Biochemist: This site on the twitching motility protein PilT, from Eubacteriales, mixes nonpolar surface with acidic and basic side chains. How does a 63-residue minibinder cover the greasy part while giving the charges suitable partners?

Target: MVTLIAGKKGTGKSKEIVKMANDMVAQVKGDAIFIDDDNRAMYDLLHELRFINIKEFPIETGEEFLGFICGLISNNYDIQKIFIDGILNCVKIEPDRLPAWFKKIEDISTAFSVDFIITMNYELPLPEALQNYMR

Starting binder: SMEEIAQELRSIARKLYAIAEELEKKYGPDDKLAYEVEQIGYPISFAHFQASKIAKKLREAAQ

Structural biologist: Every structure and verdict on binding here is computed, and none has been checked by experiment. The binder's first helix handles mostly charge, pairing Arg10, Arg14, Glu21 and Glu24 with opposite charges on the target. Its second helix lays aromatic rings over the target's Pro58–Ile59 loop and the helical stretch from Leu66 to Gly71. The best binder so far is the template for each variant.

Biochemist: What does Arg14→Ala + Tyr17→Leu + Tyr35→Ser do to the binder?

Structural biologist: It is predicted to destabilize the complex severely. Arg14 can no longer form salt bridges to the target's Glu60 and Glu64, and the rings resting on target Glu63 and Lys104 are gone. No reliable placement emerges, so new contacts are unknown.

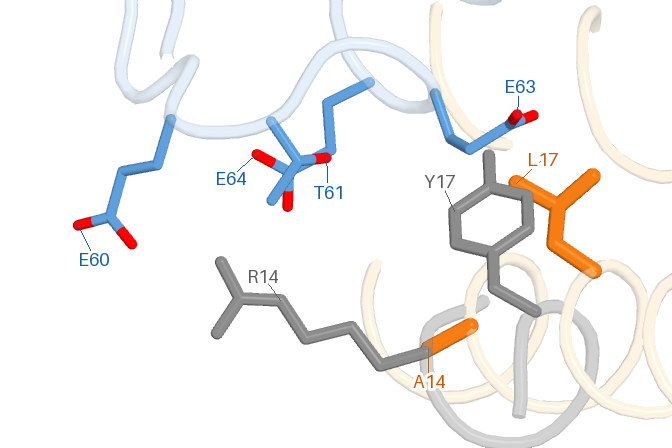
Arg14→Ala and Tyr17→Leu near target Glu60, Glu63 and Glu64, with old side chains gray, new ones orange and target residues blue. Each close-up shows one of several predicted models, with close polar atoms joined by dashes; some don't hold up in repeat predictions, and the text doesn't count them.

Biochemist: And Arg14→Phe + Glu21→Leu + Ser52→Pro?

Structural biologist: Strong destabilization is predicted, with no trustworthy pose. Nonpolar groups replace both Arg14 and Glu21, the partner of target Arg97. Proline could also distort the second helix where Ser52 grazes target Pro58.

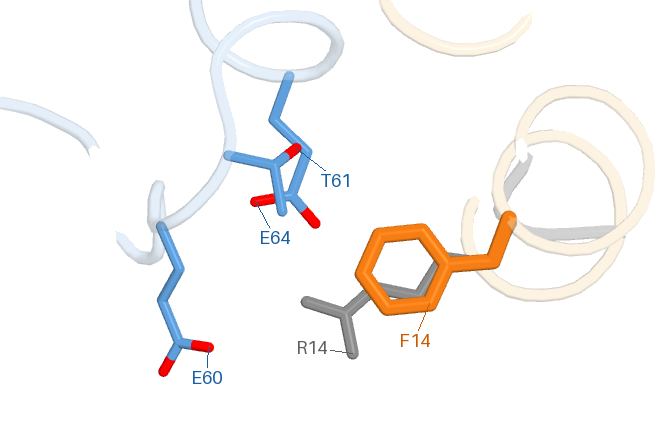
Arg14→Phe beside target Glu60, Thr61 and Glu64.

Biochemist: What about Ser45→Phe alone?

Structural biologist: That is predicted to destabilize the complex greatly. The serine only brushes target Glu64. A ring might crowd its neighbors in this template, but without a dependable pose that is conjecture.

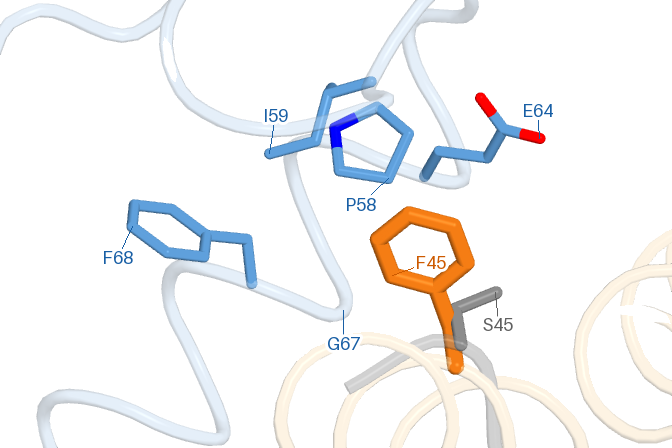
Ser45→Phe near target Ile59, Glu64 and Phe68.

Biochemist: How does Tyr42→Glu + Phe46→Leu + Phe49→Asn fare?

Structural biologist: The prediction is a less stable complex, of uncertain geometry. Tyr42 covers the target's Leu66, Gly67 and Cys70; Phe46 covers its Phe68 and Gly71; Phe49 meets its Pro58, Ile59, Glu64 and Phe68. Smaller, mostly polar replacements probably shield that surface poorly.

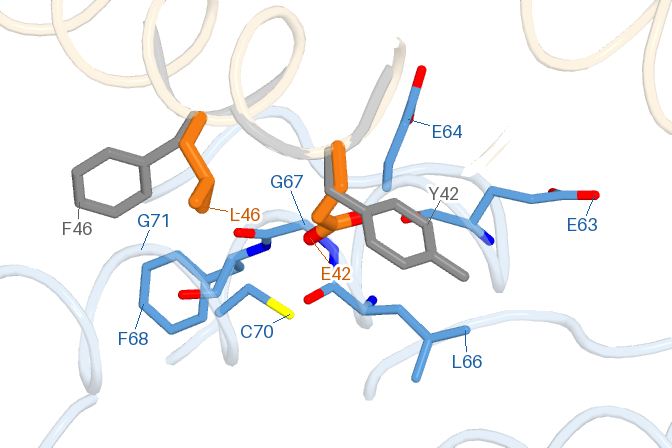
Tyr42→Glu and Phe46→Leu, overlaid on the template's pose, near target Leu66, Gly67, Phe68 and Gly71.

Biochemist: And Phe46→Leu by itself?

Structural biologist: Predicted stability falls sharply, and the binder finds no convincing position. Target Gly71 has no side chain, leaving a flat patch that may suit a ring better than branched leucine. Why this does worse than the preceding triple is unexplained.

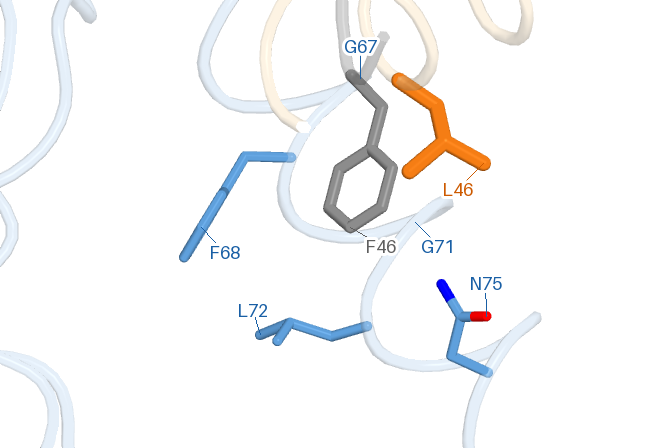
Phe46→Leu facing target Phe68 and Gly71.

Biochemist: What happens with Glu24→Asp + Ser45→Gln + Phe49→Leu?

Structural biologist: These are predicted to destabilize the complex substantially. Aspartate may fall short of target Lys104, which Glu24 reaches, while the side chains facing target Glu64 change size. With no credible pose, I cannot apportion blame.

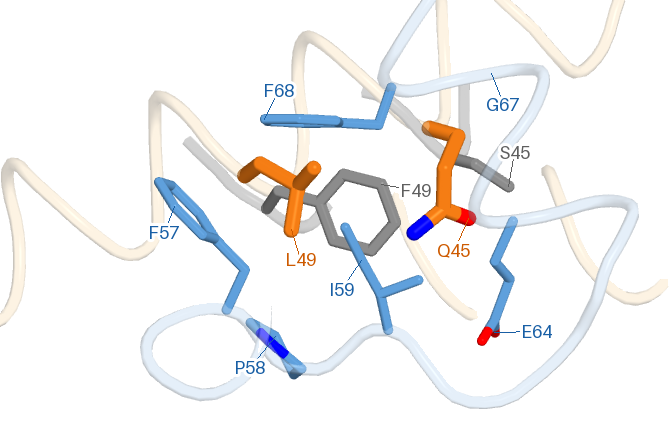
Phe49→Leu and Ser45→Gln near target Pro58, Ile59, Glu64 and Phe68.

Biochemist: Take Tyr17→His + Glu38→Trp + Tyr42→Ile.

Structural biologist: A large destabilization is predicted, and placement is unreliable. Tryptophan cannot keep Glu38's salt bridge to target Lys104, and the smaller replacements may cover less of target Glu63 and Leu66 than the tyrosines do.

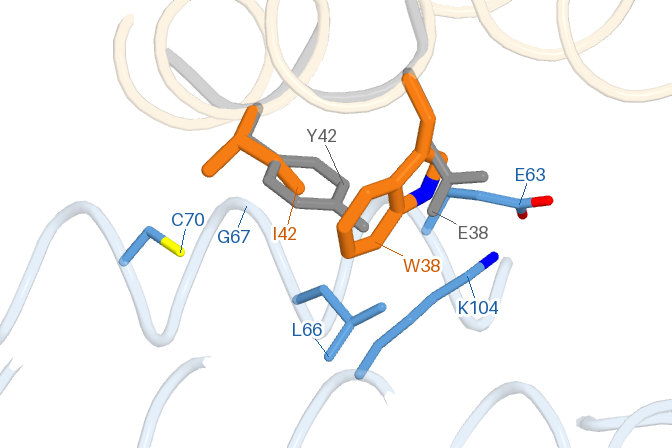
Tyr42→Ile and Glu38→Trp, superimposed on the template's pose, near target Glu63, Leu66 and Lys104.

Biochemist: What does Phe46→Ser give?

Structural biologist: It is predicted to destabilize the complex. Where the ring lies against target Phe68 and Gly71, serine merely skims Gly67 and Gly71, suggesting lost nonpolar burial. Leucine does worse, though, so size cannot be the whole explanation.

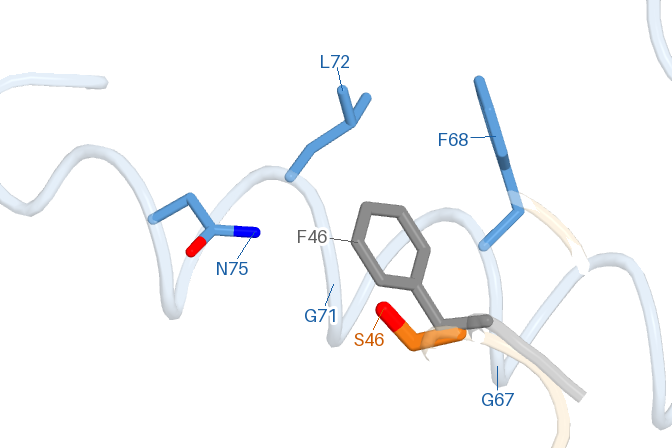
Phe46→Ser opposite target Gly67, Phe68 and Gly71.

Biochemist: And Tyr17→Val + Phe46→Tyr + Phe49→Leu?

Structural biologist: The modelled complex is far less stable, with no settled arrangement. Rings disappear beside target Glu63 and Pro58, and the one against target Phe68 acquires a hydroxyl that may be costly to bury. Their separate effects are unknown.

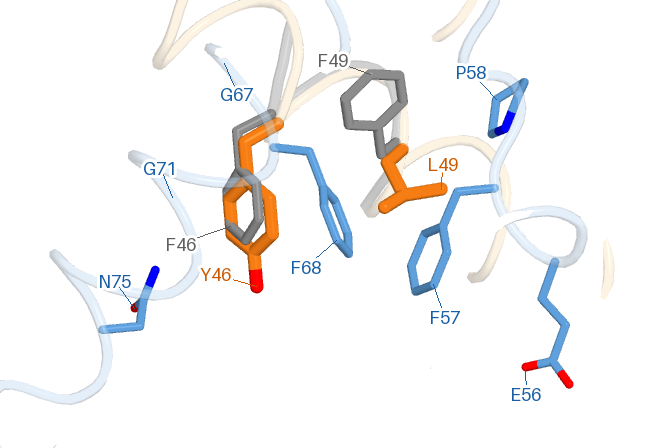
Phe46→Tyr and Phe49→Leu, placed on the template's pose, near target Pro58, Phe68 and Gly71.

Biochemist: Binder Glu38 sits near the target's Glu63, a like charge. What does Glu38→Gln do?

Structural biologist: It is predicted to destabilize the complex heavily, leaving no reliable pose. Glutamine keeps the shape and removes that repulsion, but also forfeits the salt bridge to target Lys104. I infer that the attraction matters more.

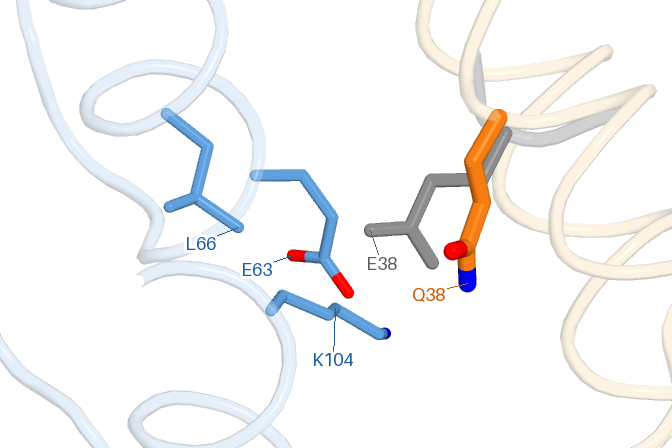
Glu38→Gln near target Glu63, Leu66 and Lys104.

Biochemist: How about Arg14→Leu + Tyr35→His + Ser45→Thr?

Structural biologist: Much lower stability is predicted, without a clear binding mode. Leucine offers no charge to target Glu60 and Glu64, histidine offers less surface to target Lys104, and threonine is a mediocre helix former. Any could contribute.

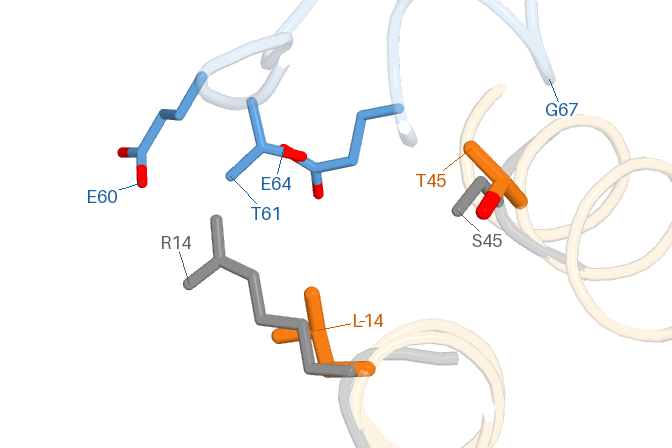
Arg14→Leu and Ser45→Thr near target Glu60, Glu64 and Gly67.

Biochemist: And Arg14→His + Tyr35→Arg + Ser45→Asp?

Structural biologist: This set is predicted to destabilize the complex profoundly. The pose is undetermined, but template geometry suggests mismatched charges: arginine beside target Lys104, aspartate beside target Glu64, and mostly neutral histidine facing the acids that Arg14 engages.

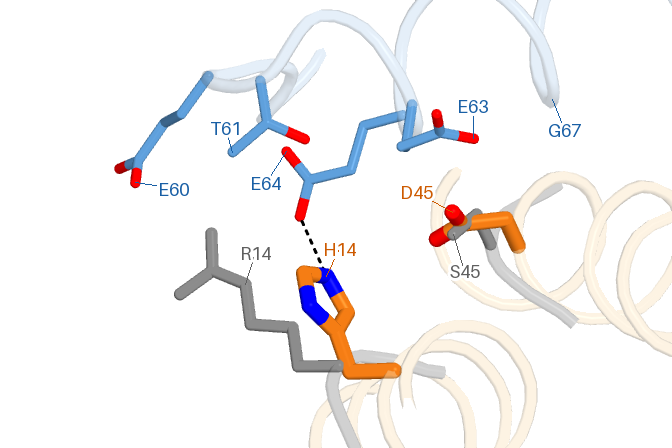
Arg14→His and Ser45→Asp near target Glu60, Glu63 and Glu64.

Biochemist: What follows from Gly41→Ala?

Structural biologist: Destabilization is predicted. Neither residue touches the target consistently, yet binder Tyr35 loses contact with target Lys104 and binder Glu38 leaves target Glu63, while binder Tyr17 gains a hydrogen bond to that glutamate's backbone. The added methyl may shift how the helices sit.

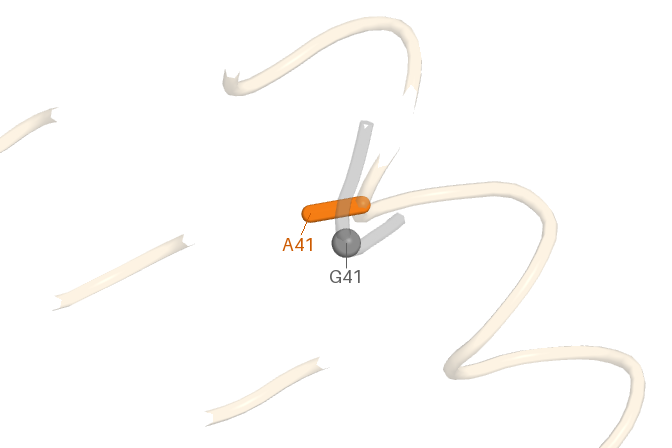
Gly41→Ala, with no target residue close enough to be drawn.

Biochemist: What about Arg14→Lys + Tyr17→Phe + Phe46→Pro?

Structural biologist: They are predicted to destabilize the complex drastically, and no firm pose results. Lysine keeps the charge facing target Glu60 and Glu64, with less reach. Proline removes the ring against target Phe68 and may kink the helix, though its share is not isolated.

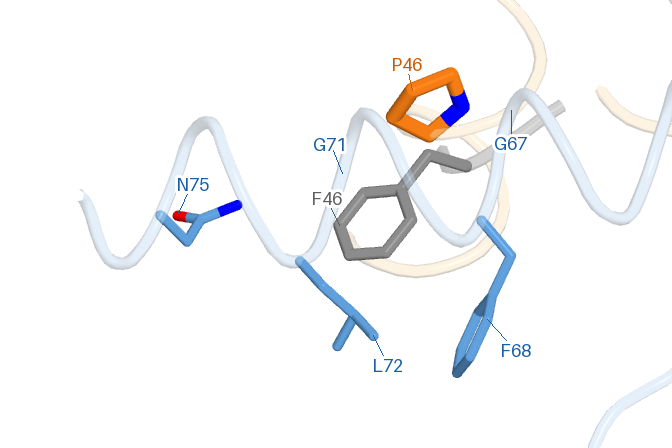
Phe46→Pro opposite target Gly67, Phe68 and Gly71.

Biochemist: And Tyr17→Phe on its own?

Structural biologist: Predicted stability drops steeply, with the binder's position unresolved. Only a hydroxyl is removed from the ring resting on target Glu63, and the template's contacts do not explain so large an effect.

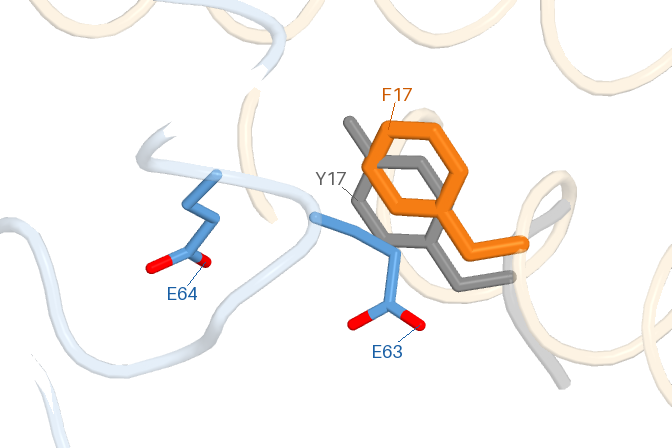
Tyr17→Phe beside target Glu63 and Glu64.

Biochemist: What does His48→Phe do?

Structural biologist: It is predicted to stabilize the complex. Both rings sit against target Pro58, but phenylalanine is more hydrophobic and probably suits proline's nonpolar ring better. This variant becomes the template.

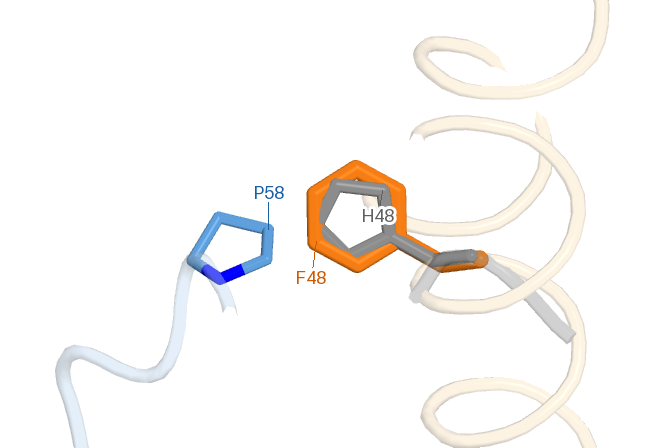
His48→Phe beside target Pro58.

Biochemist: On that template, what about Tyr17→Phe + Ser45→Phe + Phe49→Leu?

Structural biologist: Together they are predicted to stabilize the complex greatly, and all are kept. Phe17 touches target Glu64 as well as Glu63. Phe45 reaches target Ile59 besides the Glu64 that serine contacts. Leu49 keeps target Pro58, Ile59 and Phe68 but gives up Glu64. Elsewhere, salt bridges form from binder Glu24 to target Arg97 and from binder Asp30 to target Lys103, while binder Arg10 loses one it makes to target Glu64 in this template.

Tyr17→Phe and Ser45→Phe are each predicted to be very destabilizing alone in the starting binder, so context matters. Perhaps the smaller Leu49 makes room for Phe45, but Phe48 is also present now, and no mutation can take sole credit.

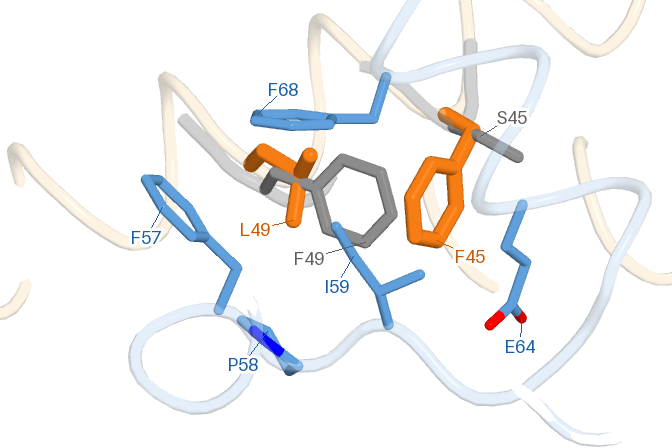
Phe49→Leu and Ser45→Phe near target Pro58, Ile59, Glu64 and Phe68.

Biochemist: Which design is best overall?

Structural biologist: That one, carrying Tyr17→Phe + Ser45→Phe + His48→Phe + Phe49→Leu. Its interface is modelled with confidence, and the complex is predicted to be far more stable than at the start.

Final binder: SMEEIAQELRSIARKLFAIAEELEKKYGPDDKLAYEVEQIGYPIFFAFLQASKIAKKLREAAQ

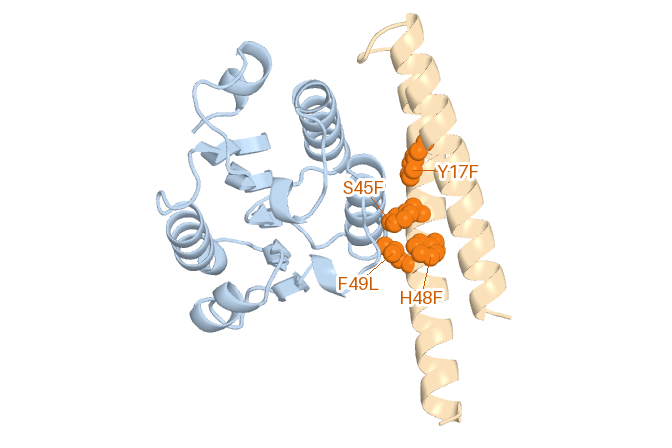
The whole final complex, with the target pale blue, the binder pale orange and side chains that differ from the start as orange spheres.

Biochemist: So what does this target want from a binder?

Structural biologist: The predictions favor a nonpolar center bordered by matched charges. Binder Tyr42 and Phe46 supply rings for the target's flat helical patch around Gly67 and Gly71, and Phe48 covers its Pro58. Phe45 and Leu49 fit against target Ile59, with Phe17 against Glu63 and Glu64, but those mutations are supported only as a set alongside Phe48.

Around the edge, the favored binder presents Arg10 and Arg14 to target Glu60, and Glu21, Glu24, Asp30 and Glu38 to the target's Arg97, Lys103 and Lys104, with binder Tyr35 also resting on Lys104. Of these, only Glu38 is tested alone. The predictions argue against neutralizing it, replacing Phe46 with leucine or serine, or enlarging Gly41, and, less directly, against prolines in the second helix or stripping charge from the rim.